# Nanobody mutations against the virus protein phiCh1-VP15

Target, phiCh1-VP15 (possibly a single domain of the protein): MIDNYEDRNREQTLNAAGDFSGDRLEEFLEYEREHKNRKTVIEPLERELLTVTTTGRNYVAGLWFDSMSEEKVVRRTTRVEQAIEREELREVD

Starting binder, a nanobody (VHH) of 117 residues: DVQLVESGGGVVQPGGSLRLSCVASGYAVSSLSSGWYRQAPGKEREKVAHIYRSGFTDYADSAKGRFTISRDESKNTVYLQMNSLRPEDTAAYYCRAFHLMLKLDYWGQGTLVTVSS

Here is the predicted structure of the unmutated complex.
Amino acid sequence: MIDNYEDRNREQTLNAAGDFSGDRLEEFLEYEREHKNRKTVIEPLERELLTVTTTGRNYVAGLWFDSMSEEKVVRRTTRVEQAIEREELREVD
Amino acid sequence: DVQLVESGGGVVQPGGSLRLSCVASGYAVSSLSSGWYRQAPGKEREKVAHIYRSGFTDYADSAKGRFTISRDESKNTVYLQMNSLRPEDTAAYYCRAFHLMLKLDYWGQGTLVTVSS
């Protein structure tokens, strides 16, 4: 999942995950919960993720949606936040 | 509706092999993470193996080197190849499909594996 996971402390782990895409970060969170299960790793990284759907267009902010009911877990980026502000994406709780 | 149906369990001698299959319906097998779990009589259910959406695999210590998890998208099926079976591998084996952030967690009904001592 990440190199030297067993030897990495909290800060080293967060740094290694710093450039993960939304899919990879989510998979890493699933892995972390099954191994060291550190809240100090999980909570900051979960705040980097959000669940979104499209408000109408199939292609929005670099994401392809098959329908308005499809939900995607993505990493919080400026592009995604701007699409939410413009109501092209909607955050799903 | 999502369903997971396991098969391939049975009775086998120590040192033998079995391949478990988990046929998924209602979703594409690569769109969720999948796993195999097992529960022996009187024990808690434990992870055997996971295959994540990316294809990354993860194994319990007891399975490493002997078991292989894989998937076939064309058959929408997840497999567990079990080699060098031991009596302590005797358990009901369950297929799981899950997605943490979307809060999805599905289980099959199980298939029984018995390894005679």

The site was a largely helical, acidic face of the target, carrying Asp23, Glu26, Glu27, Glu30, Tyr31, Arg33, Glu34 and Glu46. Around it lay the target's Leu49, Thr51 and Val73 in strands, and Met1, His35, Glu71 and Asp93 in loops. The starting nanobody met this face with Ser33 of CDR1, much of CDR2, and residues 98 to 102 of CDR3. Numbering runs sequentially along each chain and follows no antibody scheme.

All structures and changes in binding described here were computed, not measured. A script chose each mutation and applied it to the running best, which at first was the starting design.

## Round 1: S33D

In a word, the prediction for S33D was worse, and by a wide margin. The binder's Ser33, in CDR1, had donated a hydrogen bond to the target's Glu30. The variant could not be placed on the target with confidence, so its contacts were unknown. Aspartate normally cannot donate that bond, and its negative charge would probably be repelled by the glutamate. The starting design remained the running best.

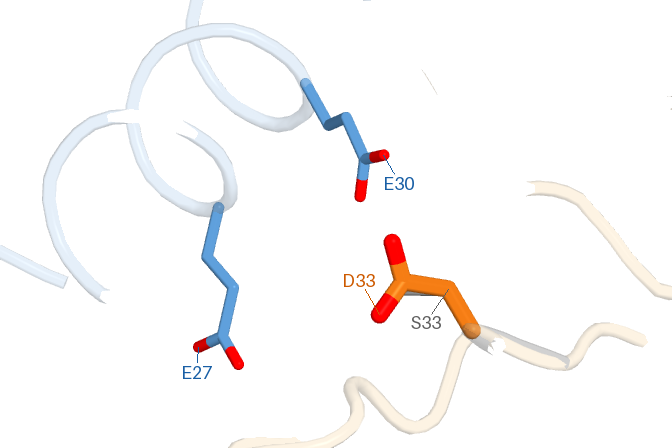
S33D laid onto the earlier design's pose near the target's Glu27 and Glu30, with the old side chain in gray, the new one in orange and target residues in blue. These views use one predicted model apiece and draw its polar contacts as dashes; the text follows the consensus of the predictions, so the two can differ.

## Round 2: L100H

Compared with the running best, L100H produced tighter predicted binding. Leu100, in the binder's CDR3, had rested against the target's Leu29, Glu30 and Arg33, with a backbone hydrogen bond to Glu30. His100 kept that bond and the packing against Arg33 but gave up the other packing. A polar ring may suit these charged surroundings better than leucine, although no new contact accounted for the gain. L100H was carried forward.

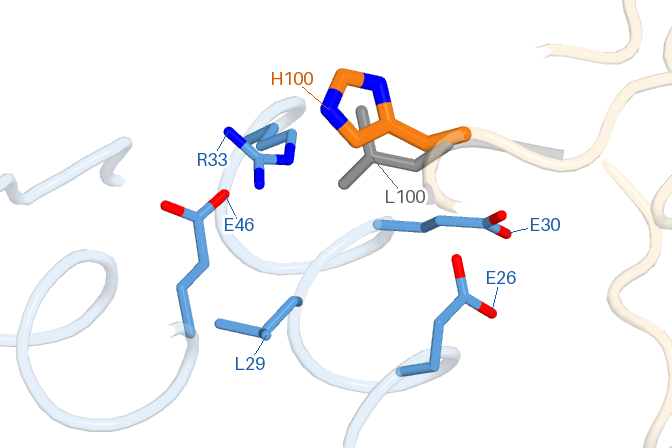
L100H beside the target's Leu29, Glu30 and Arg33.

## Round 3: R53Y

The mutation was R53Y, and its modelled effect was a looser hold on the target. The binder's Arg53, in CDR2, had formed salt bridges with the target's Glu26 and Glu30, along with hydrogen bonds involving the backbone to Asp23 and Glu27. Tyr53 only leaned against Asp23. A neutral ring cannot pair with carboxylates as arginine does, which likely explained the loss. Arg53 was retained.

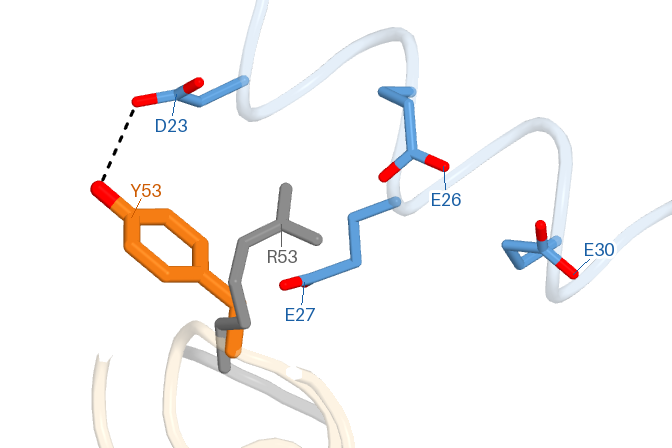
R53Y among the target's Asp23, Glu26, Glu27 and Glu30.

## Round 4: S33T

The one-word summary of the prediction for S33T was better. The binder's Thr33 made the same hydrogen bond to the target's Glu30 that serine had made. Threonine keeps the hydroxyl and adds a methyl group, which might steady the side chain, but the contacts showed no difference. The running best now carried S33T/L100H.

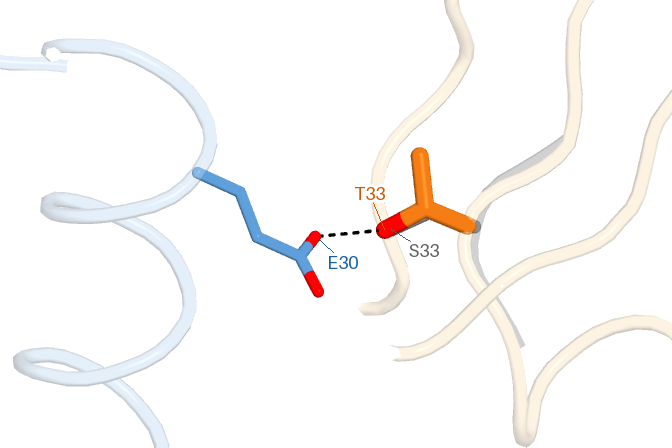
S33T next to the target's Glu30.

## Round 5: D58N

Set against the running best, D58N gave much looser computed binding. Asp58, in the binder's CDR2, had packed against the target's Tyr31 and hydrogen-bonded to His35. Asn58 kept the bond to His35 but lost touch with Tyr31. Elsewhere, the binder's Lys103 lost a hydrogen bond to the backbone of the target's Asp93. These losses may have contributed, though they seemed modest for so large a drop. The mutation was discarded.

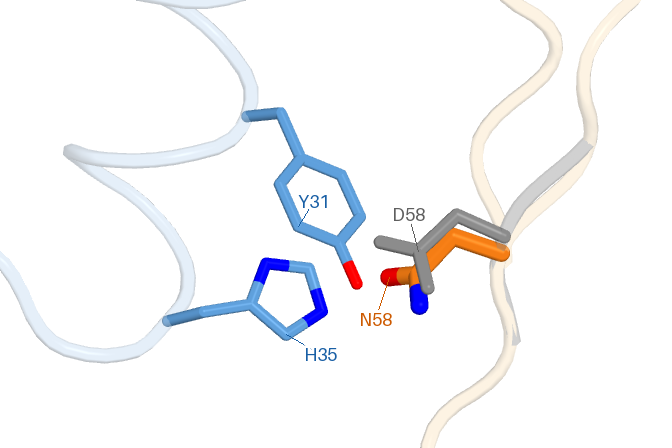
D58N beside the target's Tyr31 and His35.

## Round 6: S54Y

With S54Y, the binder's predicted hold became far looser. Ser54, in CDR2, had hydrogen-bonded to the target's Glu27 through both side chain and backbone. Tyr54 kept the backbone bond, packed against Asp23 and Glu27, and reached Asp23 with a new hydrogen bond, but the side-chain bond to Glu27 was gone. The added contacts did not compensate, which suggested that a short hydroxyl close to Glu27 fitted better than a bulky ring. Ser54 stayed.

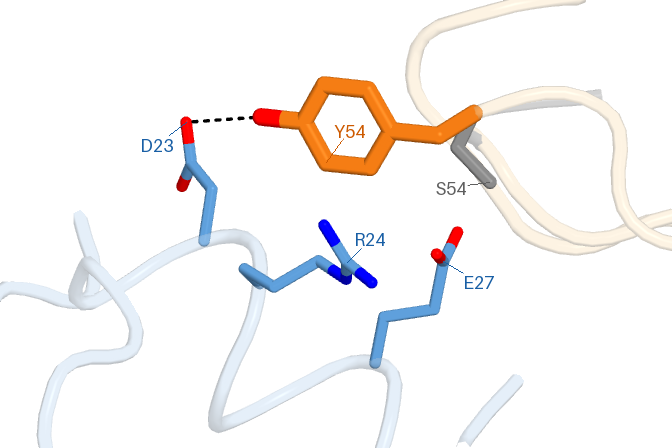
S54Y near the target's Asp23, Arg24 and Glu27.

## Round 7: H99R

Put in a word, H99R was computed to be better. His99, in the binder's CDR3, had lain against the target's Glu26 and Val73. Arg99 left Val73 but kept the packing with Glu26 and added a salt bridge to it. The binder's Arg96 also gained a salt bridge with the target's Glu34, and its Met101 came against Glu46, while its Leu102 moved off Glu71. A positive charge facing this acidic surface, together with the shifts along CDR3, plausibly produced the gain. The running best became S33T/H99R/L100H.

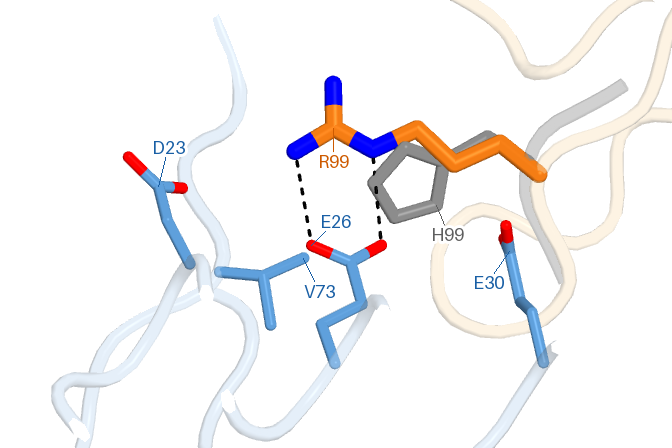
H99R with the target's Asp23, Glu26, Glu30 and Val73.

## Round 8: D58Y

Relative to the running best, D58Y yielded roughly equivalent predicted binding. The binder's Tyr58 packed against the target's Tyr31 and His35, where aspartate had packed against the first and hydrogen-bonded to the second. The target's Glu34 also picked up a hydrogen bond from the binder's Tyr37, another to its backbone from Lys47, and packing from Phe98.

A negative charge therefore did not appear essential at position 58. Aspartate and tyrosine both touched the target's Tyr31 and asparagine did not, so that contact may have mattered more. With no clear gain, Asp58 was kept.

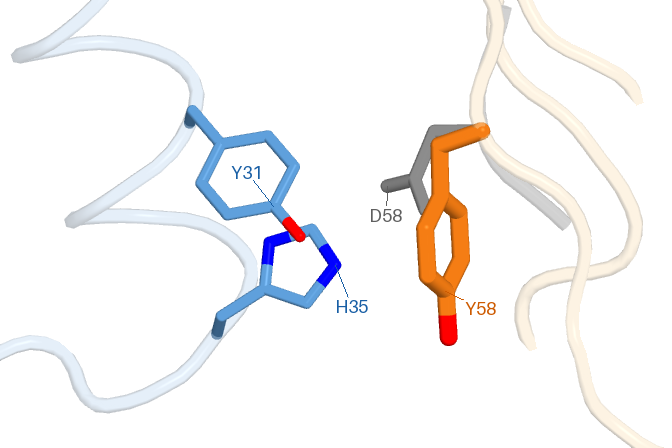
D58Y beside the target's Tyr31 and His35.

## Round 9: F98Y

The next mutation, F98Y, left the modelled hold neither appreciably tighter nor looser. Phe98, in the binder's CDR3, had sat against the target's Glu30. Tyr98 did the same and added a hydrogen bond to Glu34, whose backbone also gained a bond from the binder's Lys47. New hydrogen bonds often do little more than replace bonds to water, which may be why these brought no benefit. The running best was unchanged.

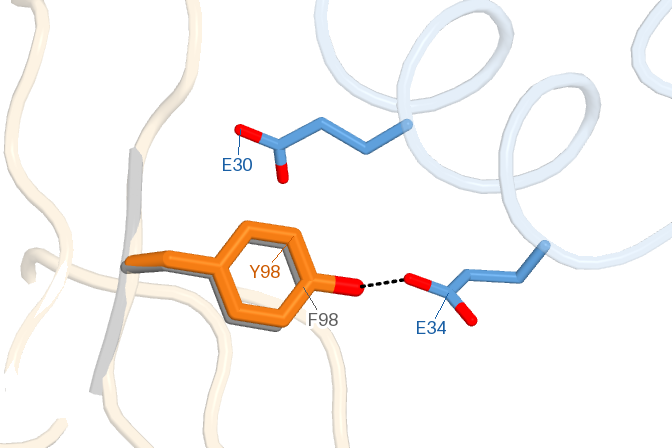
F98Y near the target's Glu30 and Glu34.

## Round 10: S54Y

Tried again, now with Arg99 in the binder, S54Y came out of the prediction as worse. Tyr54 again traded serine's side-chain bond to the target's Glu27 for a bond to Asp23 and packing against both residues, while keeping the backbone bond. This time the binder's Thr33 also lost its hydrogen bond to the target's Glu30, and Arg53 lost a salt bridge with Asp23, although Phe98 gained contact with Glu34. The ring seemed to unsettle nearby polar contacts, and Ser54 was again retained.

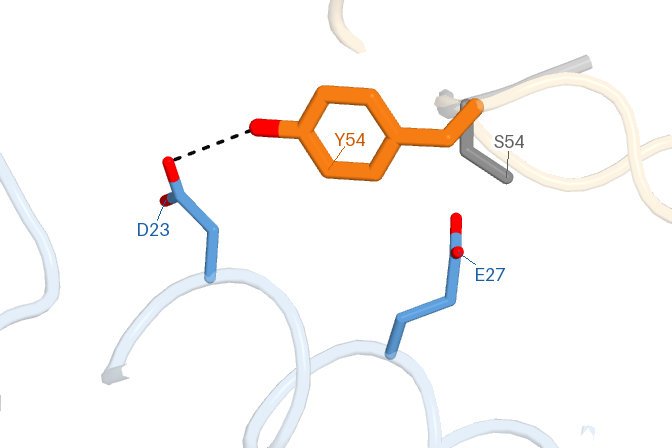
S54Y with the target's Asp23 and Glu27.

## Round 11: R99K

R99K produced looser computed binding than the running best. Like arginine, the binder's Lys99 packed against the target's Glu26 and formed a salt bridge with it. However, two contacts that had arrived with Arg99 disappeared: the bridge from the binder's Arg96 to the target's Glu34, and the packing of Met101 against Glu46. Charge alone was apparently not enough, and arginine's longer reach and flat guanidinium group may have helped to position the loop. Arg99 stayed.

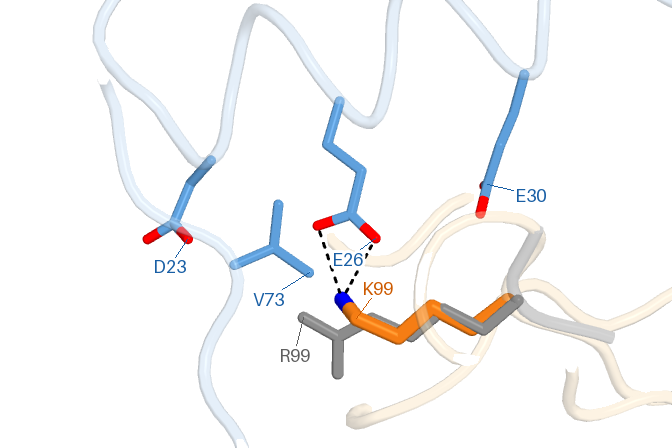
R99K with the target's Asp23, Glu26, Glu30 and Val73.

## Round 12: F56Y

For F56Y, the expected effect on the binder's hold was close to none. Phe56, in CDR2, had packed against the target's Met1 and Tyr31. Tyr56 preserved both contacts and added a hydrogen bond to the backbone of Met1. The ring common to both residues probably did the useful work, and a bond to a potentially mobile chain end may be worth little. The mutation was not adopted.

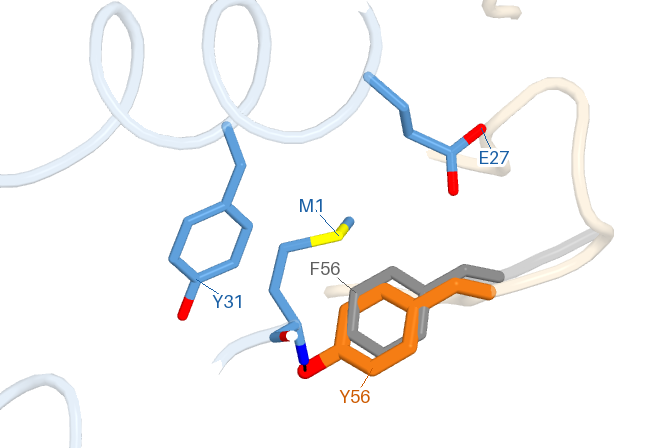
F56Y near the target's Met1, Glu27 and Tyr31.

## Round 13: R99Q

Summed up in a word, the modelled result of R99Q was worse. The binder's Gln99 still lay against the target's Glu26, but a neutral hydrogen bond replaced the salt bridge. Three other links were lost: from the binder's Thr33 to the target's Glu30, from the backbone bond between Arg53 and the target's Glu27, and from Arg96 to the target's Glu34. Of the four residues tried at position 99, only arginine was accompanied by the Arg96 bridge, suggesting that both its charge and its shape counted. It remained in place.

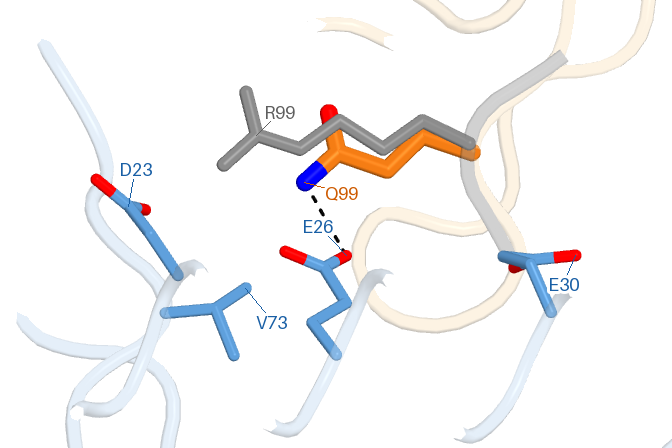
R99Q with the target's Asp23, Glu26, Glu30 and Val73.

## Round 14: T33S

Compared with the running best, the reversion T33S gave about the same predicted binding. The binder's Ser33 hydrogen-bonded to the target's Glu30 just as threonine had. The advantage of threonine in round 4 thus did not reappear with Arg99 present, and the contacts did not reveal why. The shared hydroxyl looked more important than the methyl group. Thr33 was kept.

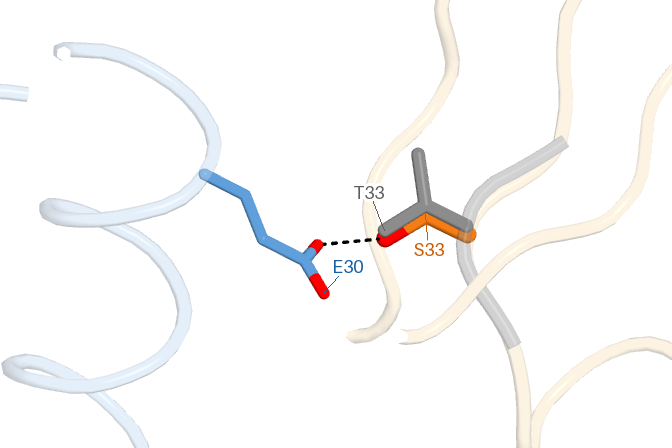
T33S next to the target's Glu30.

## Round 15: R96Y

The mutation R96Y made the computed hold on the target far looser. Arg96, at the base of the binder's CDR3, had formed a salt bridge with the target's Glu34. No reliable bound arrangement emerged for the variant, so the explanation remained tentative. Tyrosine removed a positive charge facing an acidic helix, and its rigid ring may also have disturbed the loop. Arg96 was retained.

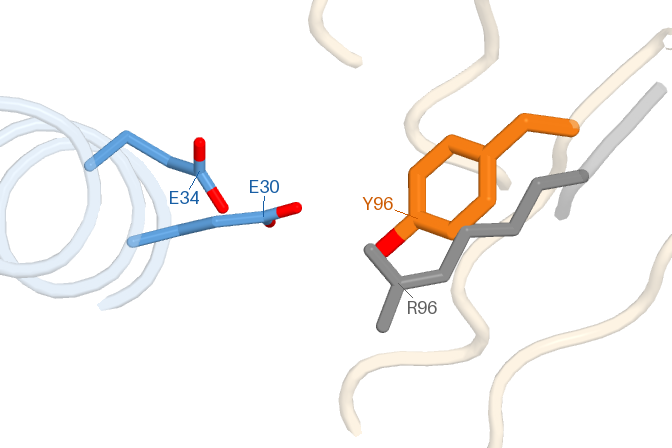
R96Y with the target's Glu30 and Glu34.

## Round 16: Y52D

In brief, Y52D was predicted to be much worse. Tyr52, in the binder's CDR2, had packed against the target's Met1, Glu27, Glu30 and Tyr31. Asp52 touched only Glu27, bringing two negative charges close together. The binder also lost Thr33's bond to the target's Glu30, the backbone bond between Arg53 and the target's Glu27, and Arg96's bridge to Glu34, while His100 gained packing against Glu30. Lost packing and charge repulsion probably both contributed, and this one variant could not separate them. The mutation was discarded.

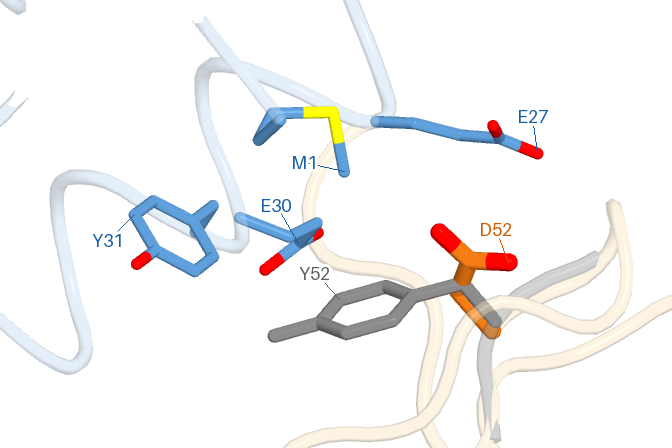
Y52D among the target's Met1, Glu27, Glu30 and Tyr31.

## The best design

The best design overall carried S33T/H99R/L100H. It was predicted to bind far better than the starting nanobody, and its interface was modelled with confidence.

Final sequence: DVQLVESGGGVVQPGGSLRLSCVASGYAVSSLTSGWYRQAPGKEREKVAHIYRSGFTDYADSAKGRFTISRDESKNTVYLQMNSLRPEDTAAYYCRAFRHMLKLDYWGQGTLVTVSS

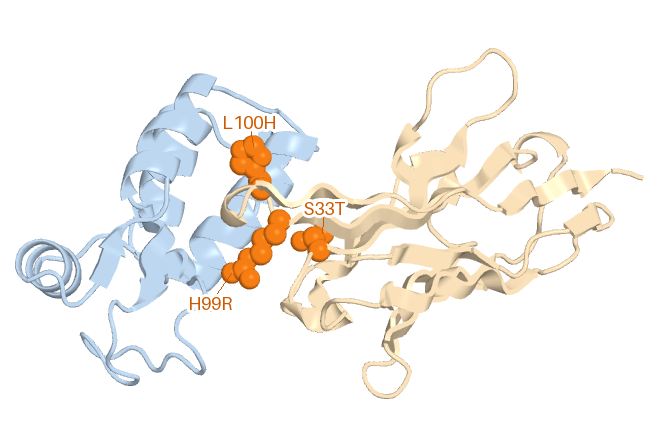
The whole final complex, with the target in pale blue, the binder in pale orange and the side chains that differ from the start as orange spheres.

## What the target wanted from a binder

The predictions favored arginines facing the target's acidic residues. In the final model, the binder's Arg53 paired with Asp23 and Glu26, Arg96 with Glu34, and Arg99 with Glu26. Every replacement tried for these arginines weakened predicted binding, including lysine at 99.

Small hydroxyl side chains were favored at two binder positions: threonine or serine at 33, facing the target's Glu30, and serine at 54, facing Glu27. At binder position 100, histidine was preferred to leucine, and in the final model it both packed against and hydrogen-bonded to the target's Arg33.

The binder's aromatic residues supplied much of the packing, with Tyr52 spanning the target's Met1, Glu27, Glu30 and Tyr31. Phenylalanine and tyrosine served about equally at binder positions 56 and 98, as did aspartate and tyrosine at 58, beside the target's Tyr31 and His35. The binder's Met101 and Leu102 covered the target's Val73 but were never varied.

The predictions argued against aspartate at binder positions 33 and 52, close to the target's glutamates, against tyrosine at 53, 54 and 96, and against asparagine at 58. Extra hydrogen bonds alone did not reliably improve predicted binding, so the favored course was to preserve the existing salt bridges, short hydroxyl bonds and aromatic packing together.